Researcher: The target is a VRR-NUC domain-containing protein: MRTEKDIENYLKKKTKGLCLKFTSPGTIGVPDRIVVMNTGTFFVEVKAPGKKPRPSQVAMHKKIKEAGQHVWVVDSYESVDMALKEMENWV

The starting binder is a 115-residue nanobody: QLQLVESGGGLVQAGGSMRLSCAASRNIIDNTVGWHRQAPGKQRELVAKIYDDRTGYADSVKGRFTISRDNTKNTVYLQMNSLKVEDTAVYYCAATGENGNFGYWGQGTQVTVSS

Structure prediction before any mutation:
């Protein structure tokens, strides 16, 4: 069965750019990864298959969106591929 | 379940203007809504997006297209000005799902710009 680490490793492998660990000491719920590509810098929350972000993560995702950025939640190889394709075309 | 219905497409001369509408079946205040277009033989592209009052545009449409929303009508608009023949495409309204990707799509509306 695929794990959260398997999904994260797939994201790292498939990113055409940098896939950096994101932490913010003192701030709850930040996304796990920052993806840096030629089209921009993007936030990604990685979850084990079928798992959803916790309420604190959902609240932080909303704040990030209100600040003008976007957050993808990925829990499968397919959702990673979809997120990266959207990032390549993001405006 | 979210349904999206586009309207407002048709035939317009180059240099003209047109407004597209995207009516949602429920509140979309927490969704990012994007207008995408697909010209014959080309890949679908995101041309404009909106979340709350934050907008983004593809370089090919900046200064000519304006995305907006009316939350009381659950509707998102695309005002297209200074239209060019290369803007000819089927235009799709899409909204993000829980995972942030564009998971909800309308059926599309044709925009044809003639010279």
């Amino acid at each position: 069965m695929r794990t959260e680490k398997d999904i994260e490793n797939y994201l790292k492998k498939k990113t055409k750019g940098l896939c950096l660990k994101f932490t913010s000491p003192g701030t709850i719920g930040v996304p796990d990864r920052i993806v840096v590509m030629n089209t921009g810098t993007f936030f990604v929350e990685v979850k084990a298959p079928g798992k959803k972000p916790r309420p604190s993560q959902v609240a932080m995702h909303k704040k990030i969106k209100e600040a003008g950025q976007h957050v993808w939640v990925v829990d499968s190889y397919e959702s990673v591929d979809m997120a990266l394709k959207e990032m390549e075309n993001w405006v | 379940q979210l349904q999206l219905v586009e309207s407002g497409g048709g035939l317009v001369q180059a240099g003209g203007s047109m407004r597209l509408s995207c009516a949602a079946s429920r509140n979309i205040i927490d969704n990012t809504v994007g207008w995408h277009r697909q010209a014959p033989g080309k890949q679908r592209e995101l041309v404009a997006k909106i979340y709350d009052d934050r907008t983004g545009y593809a370089d090919s449409v900046k200064g000519r297209f304006t995305i907006s929303r009316d939350n009381t009508k659950n509707t998102v608009y695309l005002q297209m000005n200074s239209l060019k023949v290369e803007d000819t495409a089927v235009y799709y309204c899409a909204a993000t799902g829980e995972n942030g990707n564009f998971g909800y799509w309308g059926q599309g509306t044709q925009v044809t710009v003639s010279s």

Where do they meet?

Modeller: The structures and binding effects here, however plausible, are computed and not measured. Numbering runs sequentially along each chain, with no antibody scheme.

In the binder's CDR3, the backbones of N99 and G100 hydrogen-bond to V73 and H70 on a target strand, and E98 forms a salt bridge with target K52. Binder N101 rests on M82 in a target helix, while F102 bonds through its backbone to target E86 and lies against W90.

The binder's framework L46 and CDR2 K49 cover target W90 and V91. Also in CDR2, Y51 meets target K65 and E66, and R54 reaches target E66 and G68. In CDR1, D30 pairs with target K62.

Researcher: If we introduce R54->Y, should we expect the binder to improve?

Modeller: Yes, improvement is expected. Arginine hydrogen-bonds to the backbone of target E66 and touches G68. Tyrosine keeps that bond and lies across target E66, A67 and G68, although binder Y51 loses its contact with E66. Broader coverage of this helix end may explain the gain. The variant becomes the template, the best design so far, on which the next trial builds.

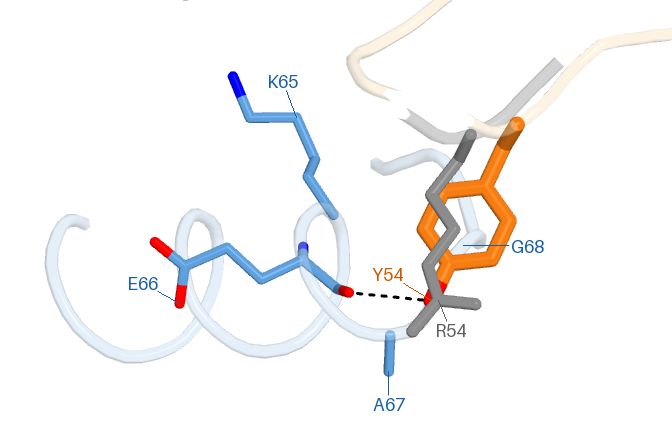
R54->Y beside target K65, E66, A67 and G68, with the old side chain gray, the new one orange and target residues blue. Only one of the repeated predictions is pictured each time, with dashes for its possible hydrogen bonds; the discussion ignores those that don't recur across predictions.

Researcher: Could G56->I with Y57->F strengthen binding?

Modeller: No, predicted binding falls sharply. Both CDR2 positions originally just graze target V91. The variant sits in a different pose, with I56 against target S79, M82 and A83 and the F57 backbone bonded to target E86. These contacts apparently do not compensate for the rearrangement, and neither change can be blamed alone.

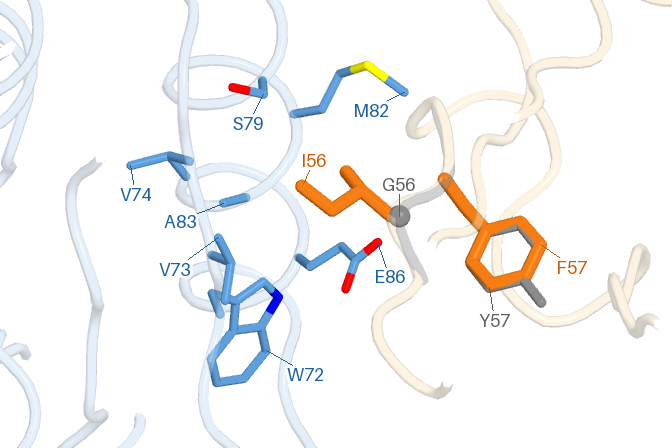
G56->I and Y57->F near target S79, M82, A83 and E86, with the old binder laid onto the new pose.

Researcher: Is the G100->A variant predicted to be the better binder?

Modeller: No, it is predicted to be far worse. Glycine bonds through its backbone to target H70, whereas alanine leaves the binder without a reliable pose. This part of CDR3 may need glycine's small size or its unusual backbone freedom.

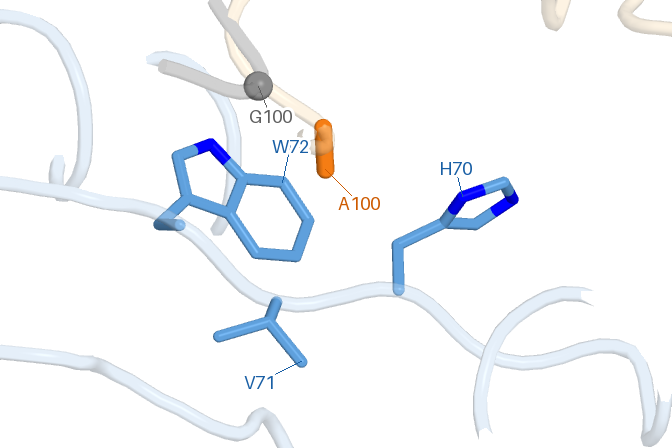
G100->A beside target H70, V71 and W72.

Researcher: Does Y54->H with T96->S gain affinity?

Modeller: No, predicted affinity is about unchanged. Histidine preserves the bond to the target's E66 backbone and the contacts with A67 and G68. In CDR3, serine loosens threonine's contact with target H70, while binder T32 gains a hydrogen bond to it. These small shifts may balance out.

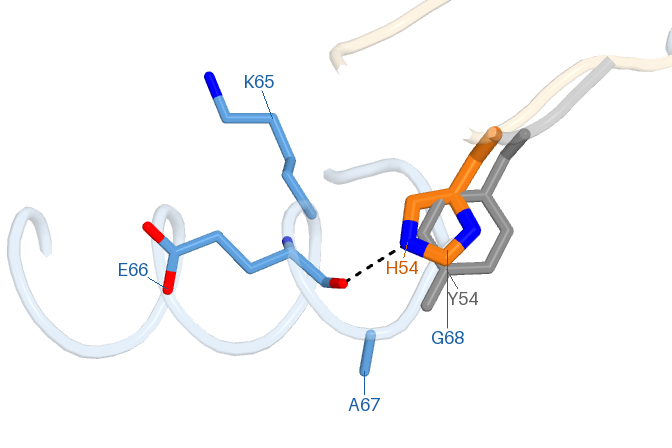
Y54->H beside target K65, E66, A67 and G68.

Researcher: Choose one label for F102->K: beneficial, detrimental or neutral.

Modeller: Strongly detrimental, by prediction. Phenylalanine lies against target E86 and W90, with its backbone bonded to E86. With lysine, no dependable pose emerges. A flexible, charged chain is probably a poor substitute for a ring beside tryptophan, even with a glutamate nearby.

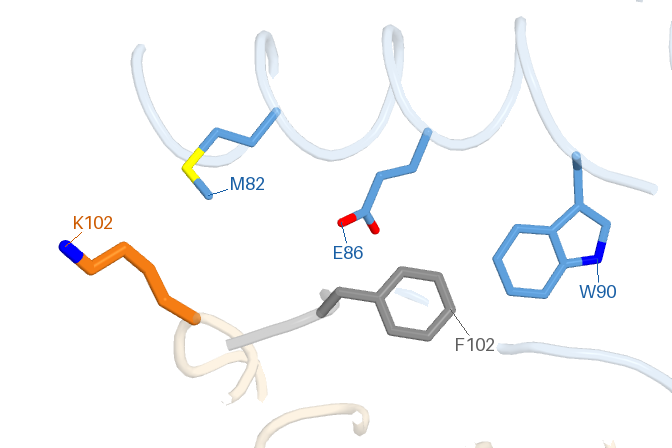
F102->K near target M82, E86 and W90, with the variant laid onto the template's pose.

Researcher: If we introduce Y54->L and T96->N, should we expect an improvement?

Modeller: No, expect a decline. N96 still rests on target H70, but leucine only skims target K65 through G68 and loses the bond to the E66 backbone. That loss is a plausible cause, though not isolated. New contacts from binder D30 to target K65 and from binder Y51 to target E66 do not rescue the variant.

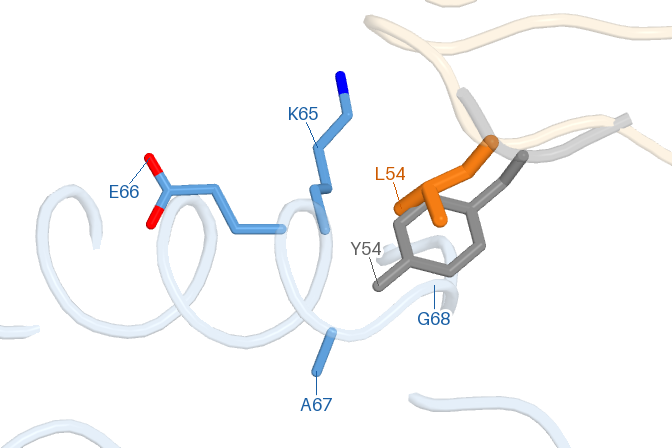
Y54->L beside target K65, E66, A67 and G68.

Researcher: Could T32->S with F102->Y boost binding?

Modeller: No, modelled binding is much weaker. In the template, T32 of CDR1 brushes target H70 and W90, and F102 sits against target E86 and W90. The variant cannot be placed with confidence. Tyrosine's extra hydroxyl may fit poorly there, but the serine could also contribute.

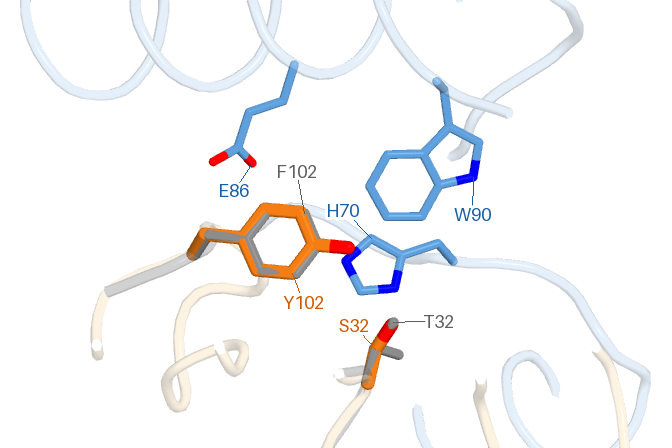
T32->S and F102->Y near target H70, E86 and W90, with the variant laid onto the template's pose.

Researcher: Is the variant with G97->N and N99->Y predicted to bind better?

Modeller: Yes, it is predicted better. Position 97 has no lasting target contact before or after. Y99, like asparagine, rests on target V73 and pairs with it backbone to backbone, while binder N101 and F102 lose their packing against target E86. The contacts do not explain the gain. Both changes join Y54 in the template.

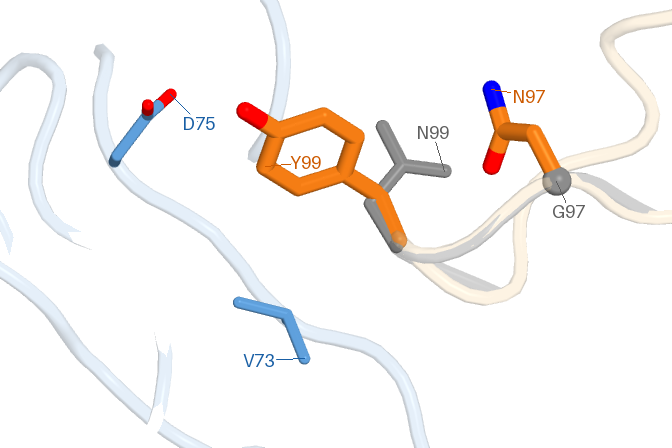
G97->N and N99->Y, with target V73 and D75.

Researcher: Is G100->E a gain-of-affinity substitution?

Modeller: No, predicted affinity drops steeply. Glutamate keeps the backbone bond to target H70, lies against H70 and V71, and adds a salt bridge with K65, while binder T96 loses its contact with H70. The cost of fitting a side chain here probably outweighs the new interactions.

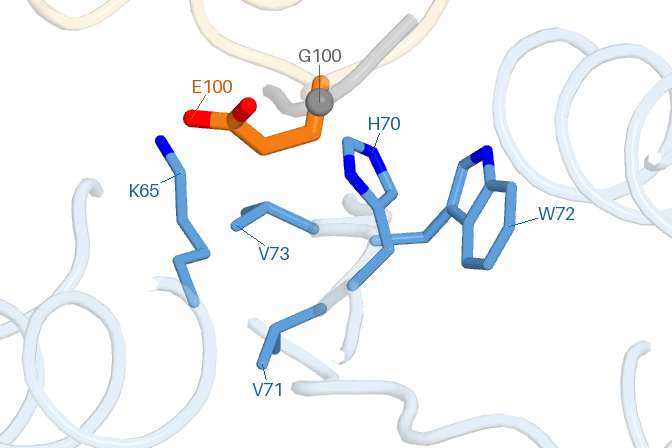
G100->E beside target K65, H70, V71, W72 and V73.

Researcher: Is D30->E beneficial, detrimental or neutral?

Modeller: Neutral in the predictions. Aspartate's salt bridge with target K62 gives way to a bond from the E30 backbone to target K65. Binder Y54 loses packing against target E66, and binder N101 lets go of target M82 and E86. The salt bridge appears dispensable.

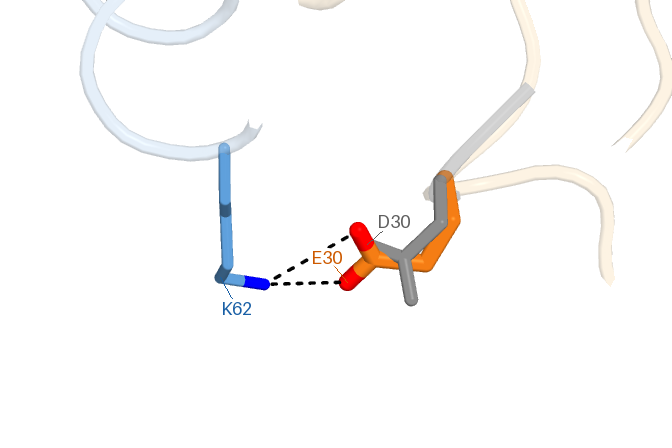
D30->E beside target K62.

Researcher: Should we expect Y99->F to improve the binder?

Modeller: No, expect no meaningful difference. Phenylalanine retains both the backbone pairing and the packing with target V73, although binder N101 loses its hydrogen bond to target E86. The tyrosine hydroxyl seems to add little.

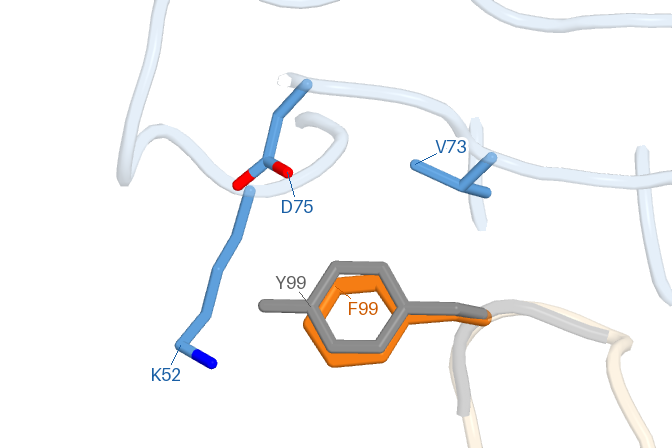
Y99->F beside target K52, V73 and D75.

Researcher: Could Y51->S tighten binding?

Modeller: No, predicted binding stays level. Tyrosine leans on target K65, which the shorter serine hardly reaches, and binder Y54 loses packing against target E66. This suggests that the ring at 51 carries little of the interface.

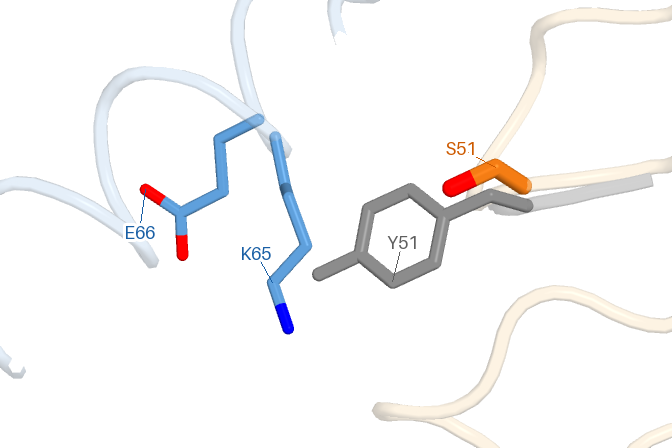
Y51->S beside target K65 and E66.

Researcher: Is the N101->F variant predicted to be the better binder?

Modeller: Yes, it is predicted better. Asparagine touches target M82 and hydrogen-bonds to E86. Phenylalanine gives up that bond but reaches W72 on the target strand and S79, M82 and A83 on the helix. Covering this largely nonpolar patch with a ring is a likely source of the gain. The backbone of binder G100 also gains a bond to target W72, while binder T96 eases away from target H70. F101 is carried into the template.

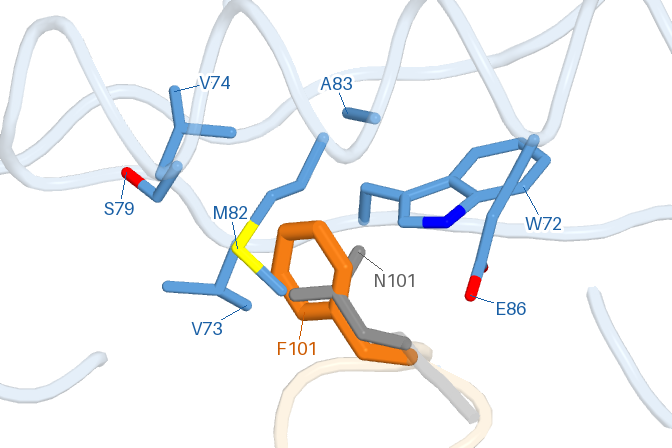
N101->F near target W72, S79, M82, A83 and E86.

Researcher: Does Y51->R with F101->K raise affinity?

Modeller: No, computed affinity is far lower. The template has Y51 against target K65 and F101 on the patch around target W72 and M82, but the variant has no trustworthy pose. Putting a charge on that nonpolar patch is a plausible cause, though the arginine's share is unknown.

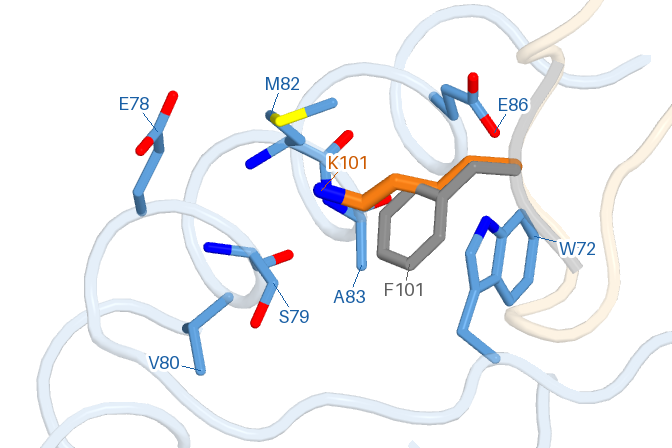
F101->K near target W72, S79, M82 and A83, with the variant laid onto the template's pose.

Researcher: Which label fits T96->S with Y99->T: beneficial, detrimental or neutral?

Modeller: Neutral, as modelled. Position 96 loses an already faint contact with target H70, and binder G100 loses its bond to target W72. T99 keeps the backbone pairing and packing with target V73. Such pairing is available to many residues, which may explain why a ring is not required here.

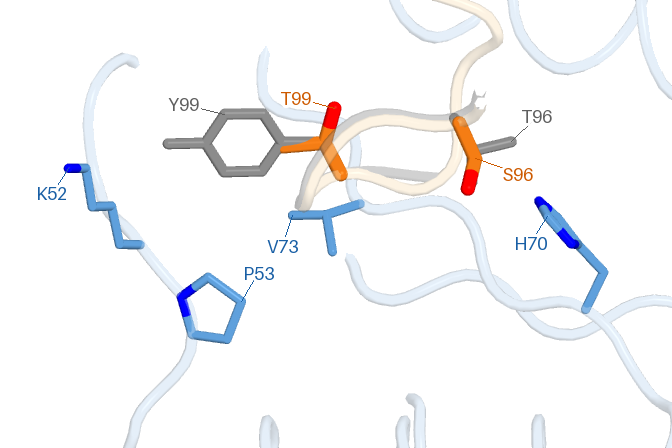
T96->S and Y99->T near target K52, P53, H70 and V73.

Researcher: If we introduce G56->Y, should the binder improve?

Modeller: No, expect a large decline. Glycine only brushes target V91. Tyrosine presses against it and bonds to the backbone of target G68, but binder K49 loses both its packing and its hydrogen bond with V91. The bulky ring seems to displace a more valuable interaction.

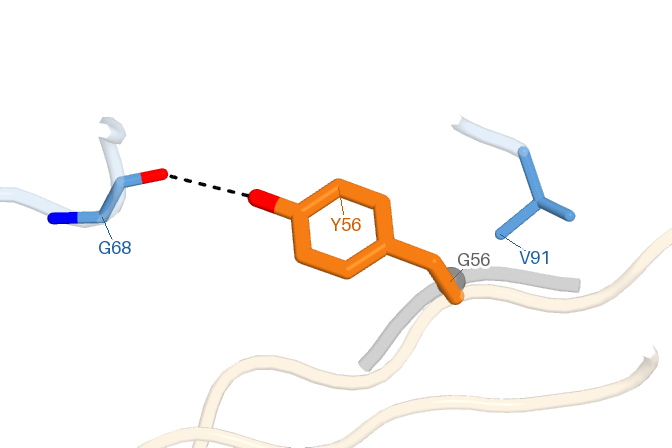
G56->Y beside target G68 and V91.

Researcher: Could E98->Y with G100->F boost binding?

Modeller: No, it is predicted to reduce binding. In this template E98 only grazes target K52, and Y98 makes similarly light contact with target P53 and V58. F100 keeps the backbone bond to target H70, loses the one to W72, and touches H61, K65, H70, V71 and V73. Binder T32 gains a bond to target K65. A decline despite added contacts fits a preference for glycine at 100, although the two changes are not separated.

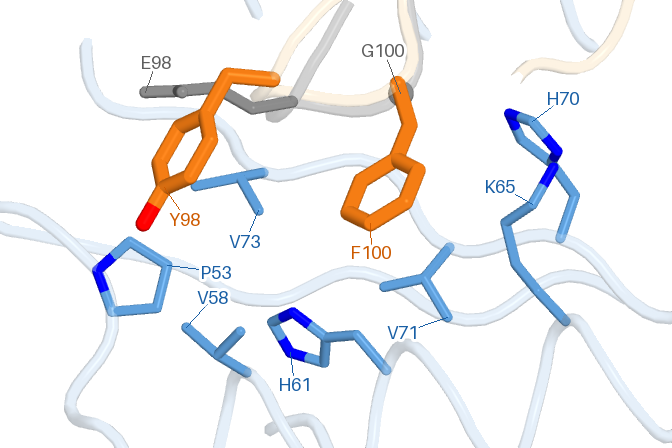
E98->Y and G100->F near target P53, V58, H61, K65, H70, V71 and V73.

Researcher: Is the G100->I variant predicted to beat the template?

Modeller: No, it is predicted to be much worse. The glycine backbone bonds to target H70 and W72, whereas the isoleucine variant finds no convincing pose. Its branched side chain may crowd the strand or restrict the loop's shape.

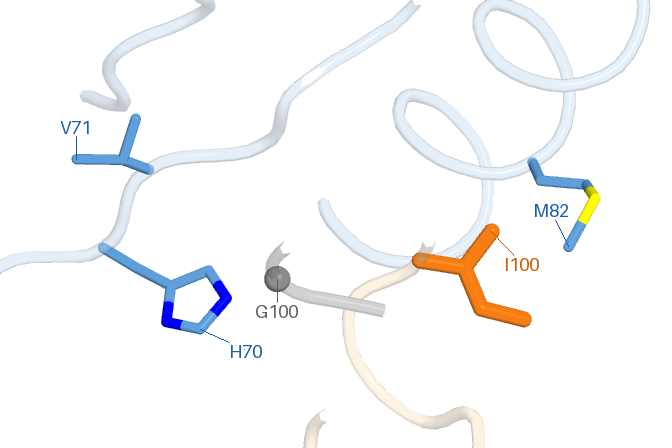
G100->I near target H70, V71 and M82, with the variant laid onto the template's pose.

Researcher: Do Y54->N and Y99->N together gain affinity?

Modeller: No, predicted affinity is about the same. N54 keeps the bond to the target's E66 backbone and the contact with G68, but no longer covers E66 and A67. N99 holds target V73 as before. Binder Y51 regains target E66, and binder E98 regains its salt bridge with target K52, which may offset the removal of the rings.

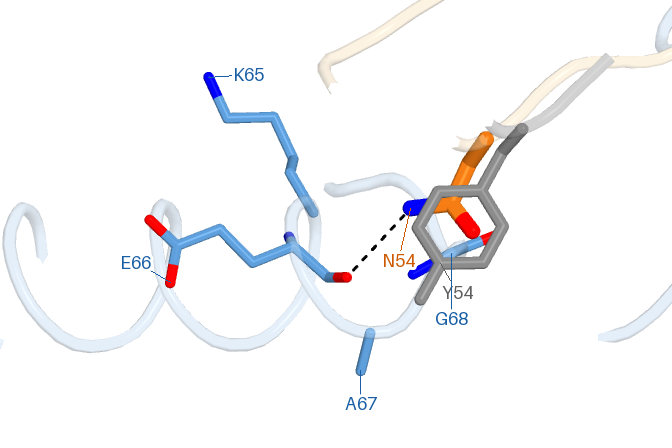
Y54->N beside target K65, E66, A67 and G68.

Researcher: Which design ranks highest in the series?

Modeller: The one carrying R54->Y, G97->N, N99->Y and N101->F. Its interface is confidently modelled, and it is predicted to bind far better than the start: QLQLVESGGGLVQAGGSMRLSCAASRNIIDNTVGWHRQAPGKQRELVAKIYDDYTGYADSVKGRFTISRDNTKNTVYLQMNSLKVEDTAVYYCAATNEYGFFGYWGQGTQVTVSS

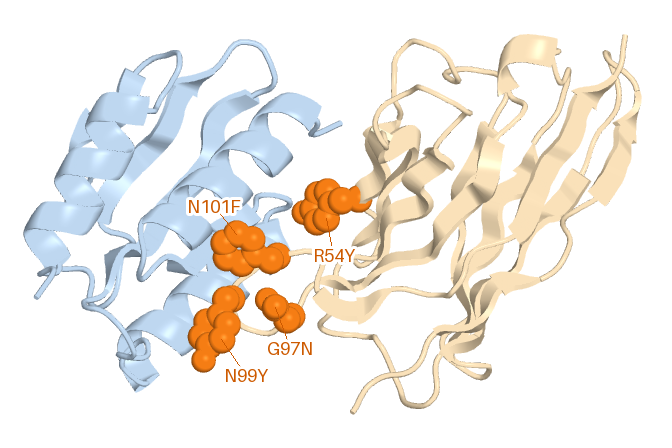
The whole final complex, with the target pale blue, the binder pale orange and the side chains that differ from the start as orange spheres.

Researcher: What does this target want from a binder?

Modeller: The predictions favor a CDR3 whose backbone bonds to the target strand from H70 to V73, with glycine at binder position 100. They favor phenylalanine at 101, spanning target W72 and the helix around M82, and another at 102, against target W90. Binder position 99 tolerates aromatic or small polar residues, all of which keep the backbone pairing.

In CDR2, they favor a residue at 54 that can hydrogen-bond to the target's E66 backbone. Tyrosine ranks above arginine, and histidine and asparagine hold level in paired changes. Binder L46 and K49 cover target W90 and V91 in the best design, though neither is varied. Binder positions 30 and 51 look more forgiving.

The predictions disfavor replacing G100, putting lysine at 102, and adding bulk at 56. Lysine at 101, tyrosine at 102 and leucine at 54 are also suspect, though each appears only alongside another change. Added contacts seem to help only when the loop's fit against the strand and the hold on the target's C-terminal end are preserved.